# Tuning an antibody against ribosome-binding factor A

The target is bacterial ribosome-binding factor A: MMQYRADRLAHELRNEISYIIARELKDPRVGFATITTARVSPDLRHARVFVSVFGPSEQQKETLAALNRAVGFIRRQLSGRLKLRHCPELQFAFDDSIERGAKMDELLAEVNQEQKAADSAATESDSES

The starting antibody Fv, numbered sequentially along each chain, is: VH: QVQLVQSGAEVKKPGASVKVSCKASGYTFTNYYIHWVRQAPGQGLEWMGRIYPAIGIIKYAPRLQDRVTMTRDTSTSTVYMELSSLRSEDTAVYYCARDDTGGAGGFAYWGQGTTVTVSS VL: DVVMTQSPLSLPVTLGQPASISCKSSQSLDDGPFGALLNWFQQRPGQSPRRLIYEVSNRASGVPDRFSGSGSGTDFTLKISRVEAEDVGVYYCMQSEKGPHTFGQGTRLEIK

Folding the sequences together gives this model.
């Protein structure tokens, strides 16, 4: 029962937030964002909303920040649209499992990910071959 | 009824390519990630990647990213997995699976599997 | 990549007795109030895999209550309270928390 409610709410949040971003939030920085998936905590109090943002890494960061600053507006819209008594706390995060393909994003990530790349280059695990 | 029906078994020579299809029915095709998982004979499961059909966004497993291509056709509700430069170690059963947990790996529905045999 | 290590790899069990399978991750899978994205699958001989447990402890629809999952951090466990003949097969854990999804090697459960 609990699993059904959290999974169902996550699906609804993805759909409704996509609509709100496209139609109600008039911030041009969010125009390149796609909501891919959402995860809701078992107690329904927290939601993590994953986004894919097209463009250079710096522009992606600006878009994510704009979305997170708009959480209050988005939660108000969600409460009205889904008739929620208690809208979960929202946080937007990059969906780092989504392929973006942009060279610039890979270069910028390289600087920030050098520690992890060095660790993955350490000499073991068939998952690297 | 949610169903994932895969294309039939394939026999290929090393160096060739194979393209396996997975036709979805019984749900809104564009709203769920489809993943590909393979299993070599007598071996465990290996995740190959996933696709979000609505916008064609893909994540490949790093070990396979240079050889695997995933596509979809929303008009036929079908996803495809193509593996190029085949080697004998690519002999496996290839599965598609629908992710009911928004990318979180809750593969509630699996295709029947497609056997790909790579032999000289 | 997160390495998932299962033990034992082979598990002969007498009918009606309990069974326990360990799954350990090379990195913590803790995710605050969200728990962990650690899943369990069963593959019966000749069949596609089947979802048993998702997000550590949630039983999938149609899975008998003799199956349970637990754990946190790097240590996770699948338990079968009373093994039945239909439970023969290979059990896999999988993490979806970090980087590419990765499976454990599998645990083959056999009736002894």

All structures and outcomes here are computational predictions, untested by experiment.

## The CDR-H2 and CDR-L1 contacts

The first mutant is heavy-chain Y52M + light-chain F34H. Y52, in CDR-H2, hydrogen-bonds to target R14, while F34, in CDR-L1, lies against target R39, V40, S41, H46, A47 and R48. Computed binding goes down sharply, and the start remains the working design. The mutant cannot be placed reliably on the target. Polar histidine may replace the phenyl ring poorly, but either mutation could be responsible.

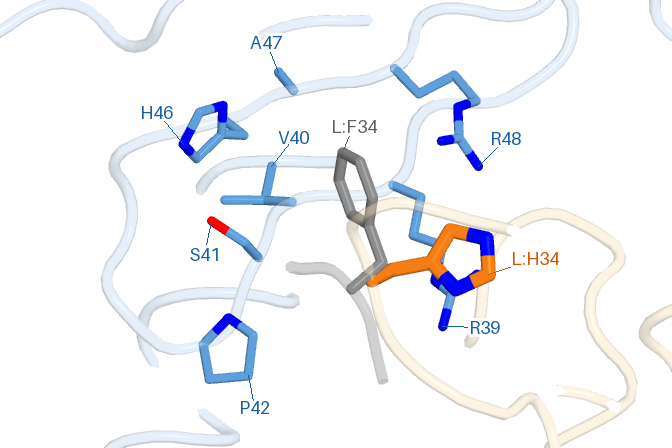
Light-chain F34H is overlaid on the earlier pose near target R39 to P42 and H46 to R48, with the old side chain gray, the new one orange and target residues blue. The close-ups each come from a single predicted structure, whose polar contacts are dashed; the text counts only contacts that most of the models share.

Heavy-chain Y52F removes just the hydroxyl from the tyrosine that bonds to target R14. Predicted binding is essentially unchanged, and Y52 stays. The phenylalanine rests against target T36, suggesting that the R14 bond is dispensable or that packing makes up for it.

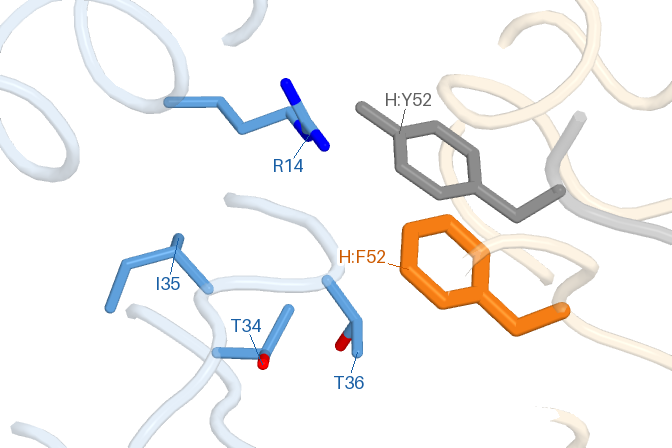
Heavy-chain Y52F is shown with target R14, T34, I35 and T36.

Heavy-chain R50F replaces the CDR-H2 arginine that forms a salt bridge with target D95. The calculation disfavors it, so R50 stays. No dependable bound structure emerges, but a likely cost is leaving the target's carboxylate without its positive partner.

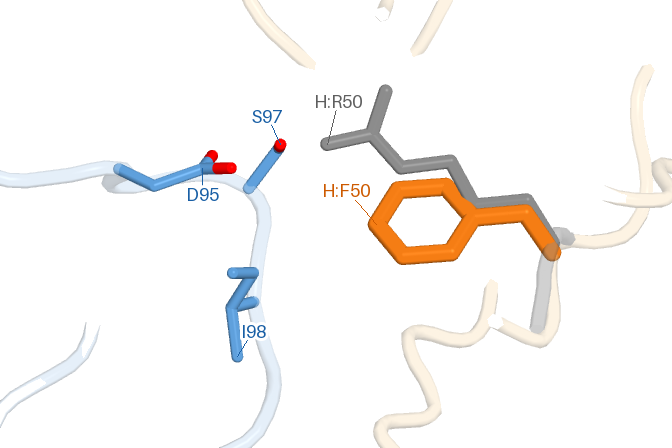
Heavy-chain R50F is overlaid on the earlier pose beside target D95, S97 and I98.

Light-chain G35A adds a methyl group to a CDR-L1 glycine that only grazes target R39. Predicted binding is improved, and this becomes the working design. The antibody shifts: the backbone of A35 now hydrogen-bonds to R39 in place of the light-chain F34 backbone, and light-chain E97 loses its salt bridge to that arginine. Alanine allows fewer backbone conformations than glycine, so it may steady the loop in a useful shape.

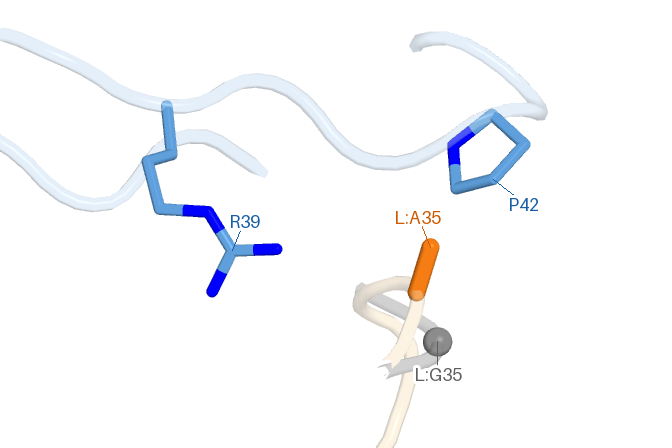
Light-chain G35A appears near target R39 and P42, with the old antibody overlaid on the new pose.

## Around the target's strands and acidic loop

Heavy-chain Y33G removes the CDR-H1 side chain that hydrogen-bonds to target D95. The mutation is predicted to impair binding and is dropped. Glycine makes no lasting contact. In the shifted complex, heavy-chain I57 meets target S52, but heavy-chain Y52 and I55 lose target R14 and T34, respectively. The tyrosine probably helps position neighboring CDR-H2 as well as making its own bond.

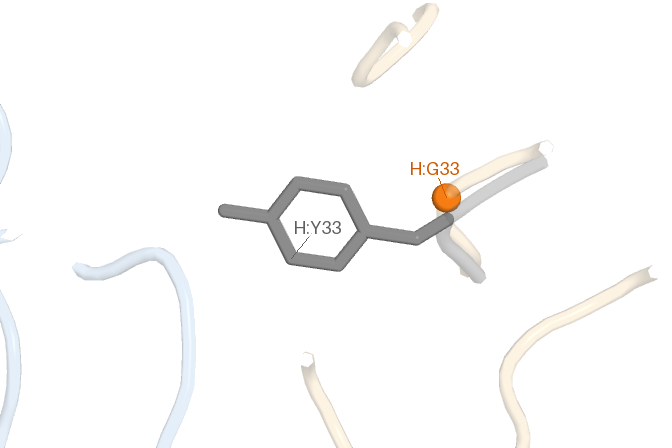
Heavy-chain Y33G is shown with the old antibody overlaid on the new pose and no target residue close enough to draw.

In heavy-chain I55H + light-chain L37Q, two aliphatic residues become polar. I55 in CDR-H2 touches target T34, and L37 in CDR-L1 touches target R39. Computed binding goes down, and the pair is set aside. H55 hydrogen-bonds to T34 and also contacts target S52, while Q37 still lies against R39. The antibody moves, with heavy-chain Y33 settling against target D95 and heavy-chain Y52 trading its target R14 bond for contact with T34. These contacts neither explain the decline nor single out a mutation.

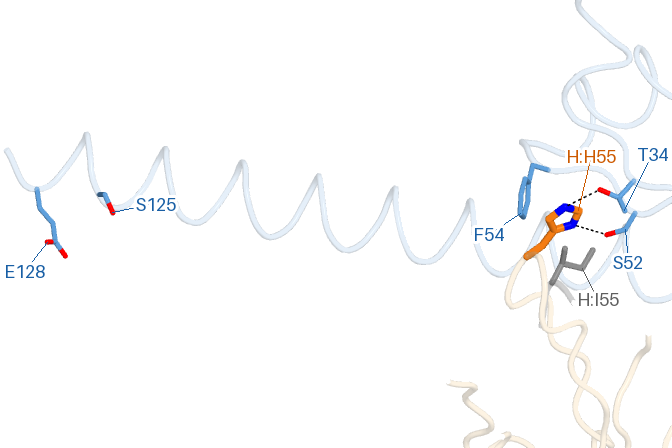
Heavy-chain I55H is shown with target residues including T34, S52 and F54.

Next comes heavy-chain K59F + light-chain Y54D + light-chain N58T. K59 in CDR-H2 brushes target M104, framework Y54 contacts and hydrogen-bonds to target D7, and N58 in CDR-L2 touches target Q3. Predicted binding is weaker, and none is kept. F59 lies against target D95, D96 and E99, while both light-chain positions lose steady contact. Electrostatics may contribute, since the antibody loses a positive charge near an acidic loop and gains a negative one near D7.

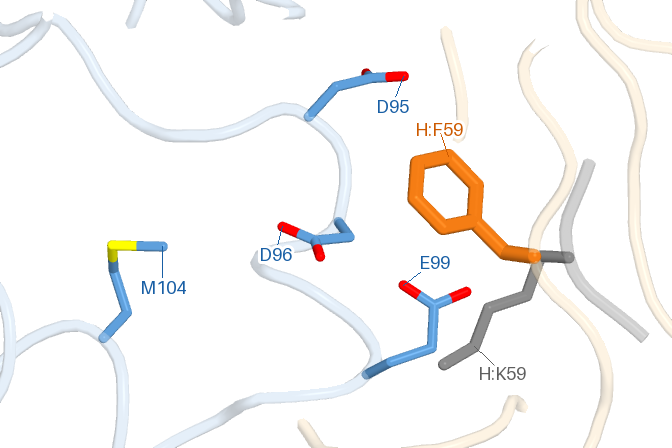
Heavy-chain K59F is shown with target D95, D96, E99 and M104.

Heavy-chain I57Y enlarges a CDR-H2 residue that only skims target T36, S52 and D95. Predicted binding is reduced, leaving the working design as it was. Tyrosine presses against S52 and D95, but the antibody shifts and heavy-chain I55 leaves target T34. The ring may be too bulky to fit without displacing its neighbors.

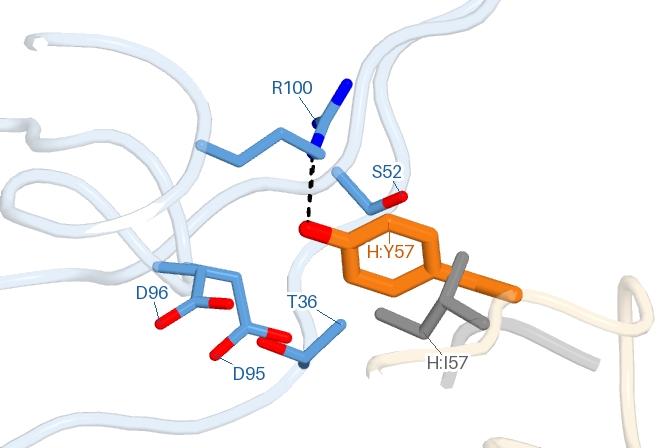
Heavy-chain I57Y is shown with target T36, S52, D95, D96 and R100.

## The target's N-terminal helix and the CDR-H2 edge

Heavy-chain N31E + light-chain E55D alters CDR-H1 and CDR-L2. N31 rests against target R14, while E55 hydrogen-bonds to target Q3, pairs with target R39 and sits near the like-charged target D7. Computed binding holds about level, and neither mutation is adopted. The complex shifts, and neither new residue keeps a steady contact. Less repulsion from D7 might offset the lost interactions.

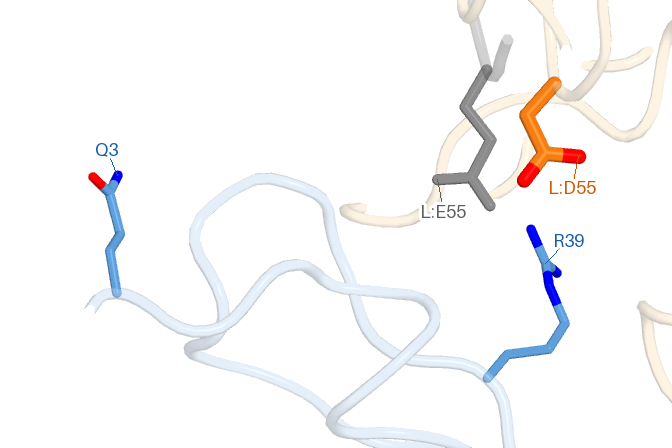
Light-chain E55D is shown with target Q3 and R39.

Heavy-chain I57L + T101D changes two loosely engaged residues: I57 skims target T36, S52 and D95, and T101 in CDR-H3 has no steady partner. Computed binding goes up, and both mutations join the working design. L57 meets target S97, D101 meets target H11, and the repositioned heavy-chain R50 gains a salt bridge to target D96. Leucine may fit this edge better than isoleucine or tyrosine, and aspartate may suit the nearby histidine, but their contributions cannot be separated.

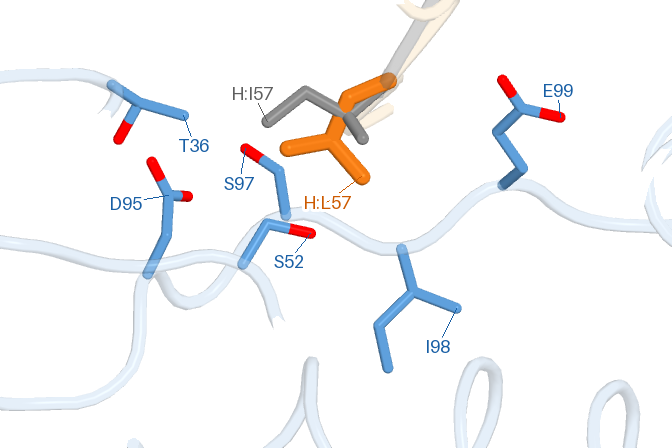
Heavy-chain I57L appears near target T36, S52, D95 and S97 to E99, with the old antibody overlaid on the new pose.

Heavy-chain N31W + Y52N replaces an asparagine that grazes target R14 and a tyrosine that bonds to R14 while resting on target T36. The calculation strongly disfavors the pair, which is discarded. Its placement is too uncertain to read contacts from. Tryptophan may crowd the helix, or small, polar asparagine may fail to supply the packing available at position 52.

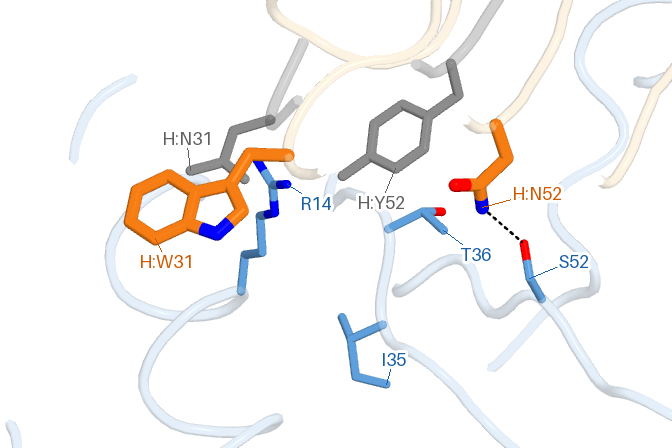
Heavy-chain N31W + Y52N is shown with target R14, I35, T36 and S52.

The next mutant is heavy-chain Y52L + heavy-chain G102V + light-chain Y54R. Y52 engages target R14 and T36, G102 in CDR-H3 bonds backbone to backbone with target A38, and Y54 bonds to target D7. Predicted binding is about the same, so the working design stands. After a shift, L52 still touches T36, V102 contacts D7 and bonds through its backbone to target T37, and R54 forms a salt bridge with D7. As with Y52F, hydrophobic packing may suffice at position 52, although gains and losses could be cancelling.

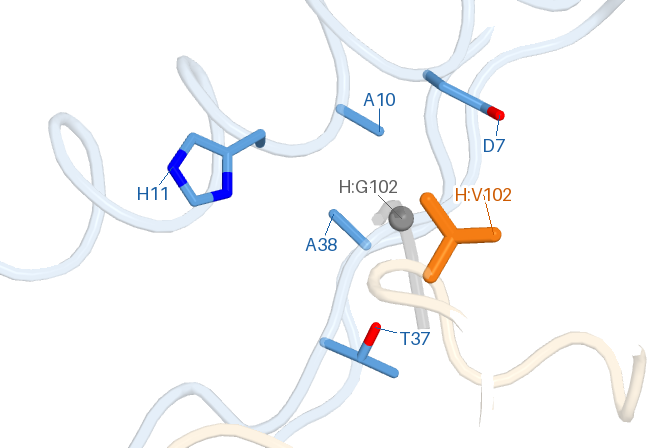
Heavy-chain G102V is shown with target D7, A10, H11, T37 and A38.

## The light chain around target R39

Light-chain A35D introduces a carboxylate at the residue whose backbone bonds to target R39. It is predicted to impair binding, and alanine stays. D35 keeps the backbone bond but gains no salt bridge, while heavy-chain Y52 loses its bond to target R14. The aspartate may pay for shedding water without finding a partner: a nearby opposite charge does not guarantee a salt bridge.

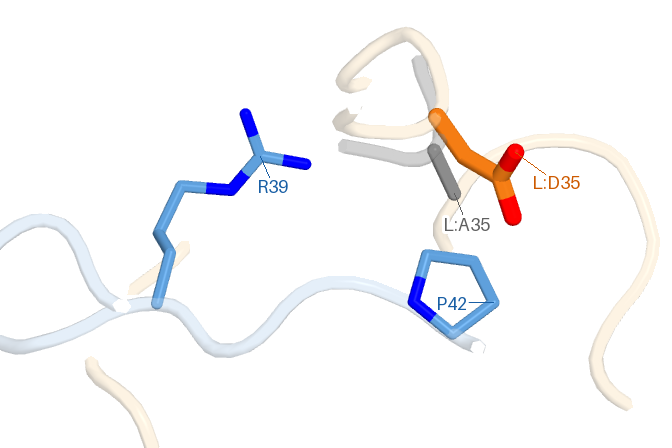
Light-chain A35D is shown with target R39 and P42.

Heavy-chain Y33F + light-chain F34S + light-chain L37Q spans both chains. Y33 touches target T37 and hydrogen-bonds to target D95 and S97, F34 covers target R39 to S41 and H46 to R48, and L37 leans on R39. Predicted binding is much weaker, and the mutant is dropped. No reliable complex is obtained. Losing the tyrosine's hydroxyl and the phenylalanine's broad surface could both be costly, though neither change is isolated.

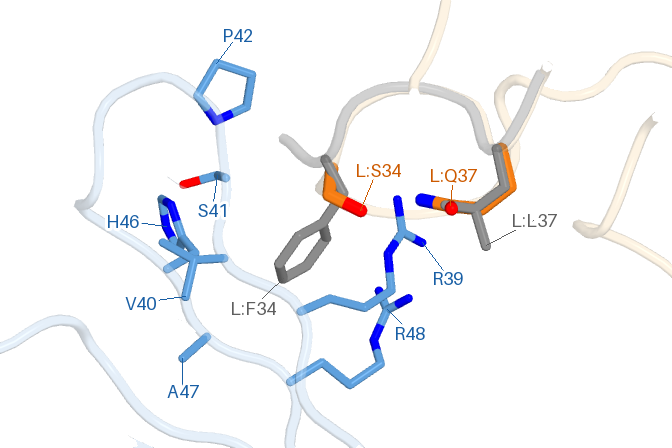
Light-chain F34S + L37Q is overlaid on the earlier pose near target R39 to P42 and H46 to R48.

In heavy-chain A54K + light-chain L37Q + light-chain E97Q, the original A54 in CDR-H2 has no steady contact, and L37 touches target R39. E97, in CDR-L3, again forms a salt bridge with R39 in the working design. The calculation favors this mutant, and all three mutations are carried forward. K54 only brushes target T34, Q37 stays against R39, and Q97 loses steady contact. As the antibody shifts, heavy-chain Y52 switches its hydrogen bond from target R14 to the backbone of target I35. The contacts offer no clear explanation for the gain, and L37Q, also present in disfavored mutants, cannot be credited alone.

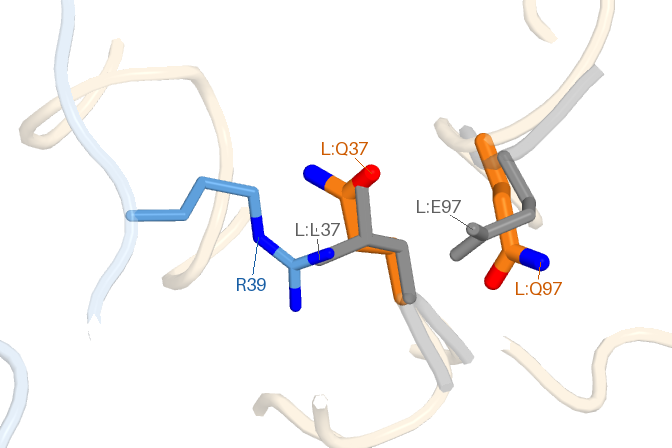
Light-chain L37Q + E97Q is shown with target R39.

Light-chain F34H, now by itself, changes the ring covering target R39 to S41 and H46 to R48. Computed binding goes down steeply, so F34 stays. The mutant has no trustworthy bound arrangement. Histidine is aromatic but smaller and more polar, suggesting that this patch needs a broad nonpolar ring. This mutation could also account for the decline seen when it accompanies heavy-chain Y52M.

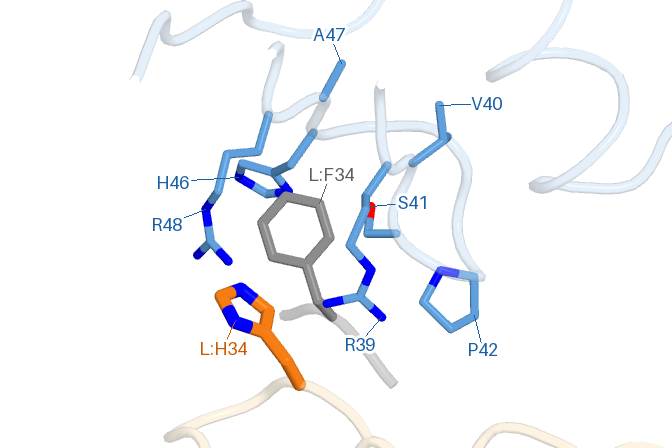
Light-chain F34H is overlaid on the earlier pose beside target R39 to P42 and H46 to R48.

## The whole interface

The best design carries heavy-chain A54K + I57L + T101D and light-chain G35A + L37Q + E97Q, and its predicted binding is far stronger than that of the start.

Its sequence is: VH: QVQLVQSGAEVKKPGASVKVSCKASGYTFTNYYIHWVRQAPGQGLEWMGRIYPKIGLIKYAPRLQDRVTMTRDTSTSTVYMELSSLRSEDTAVYYCARDDDGGAGGFAYWGQGTTVTVSS VL: DVVMTQSPLSLPVTLGQPASISCKSSQSLDDGPFAAQLNWFQQRPGQSPRRLIYEVSNRASGVPDRFSGSGSGTDFTLKISRVEAEDVGVYYCMQSQKGPHTFGQGTRLEIK

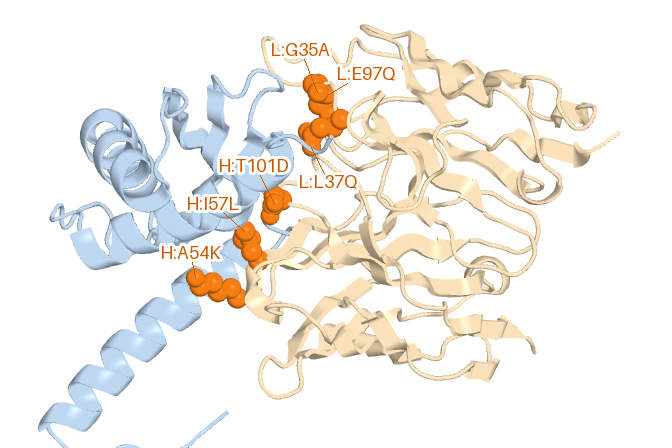
The final complex shows the target in pale blue and the antibody in pale orange, with side chains that differ from the start as orange spheres.

On the light chain, the predictions favor phenylalanine at 34, spread over the target's R39 to S41 and H46 to R48 patch, and alanine at 35, with its backbone bonded to R39. Light-chain D31 and E55 offer that arginine acidic partners, although D31 is untested and E55 may be replaceable.

On the heavy chain, they favor tyrosine at 33 and positively charged arginine at 50, facing target D95 and S97, with K59 pairing with target D96. Position 52 appears to accept an aromatic or leucine side chain against target T36. Heavy-chain L57 and D101 are supported only as a pair, and heavy-chain K54 with light-chain Q37 and Q97 only as a group.

The calculations argue most strongly against a smaller, polar residue at light-chain 34. They also disfavor aspartate at light-chain 35, removing the side chain at heavy-chain 33, phenylalanine in place of the charge at heavy-chain 50, and a bulky tyrosine at heavy-chain 57.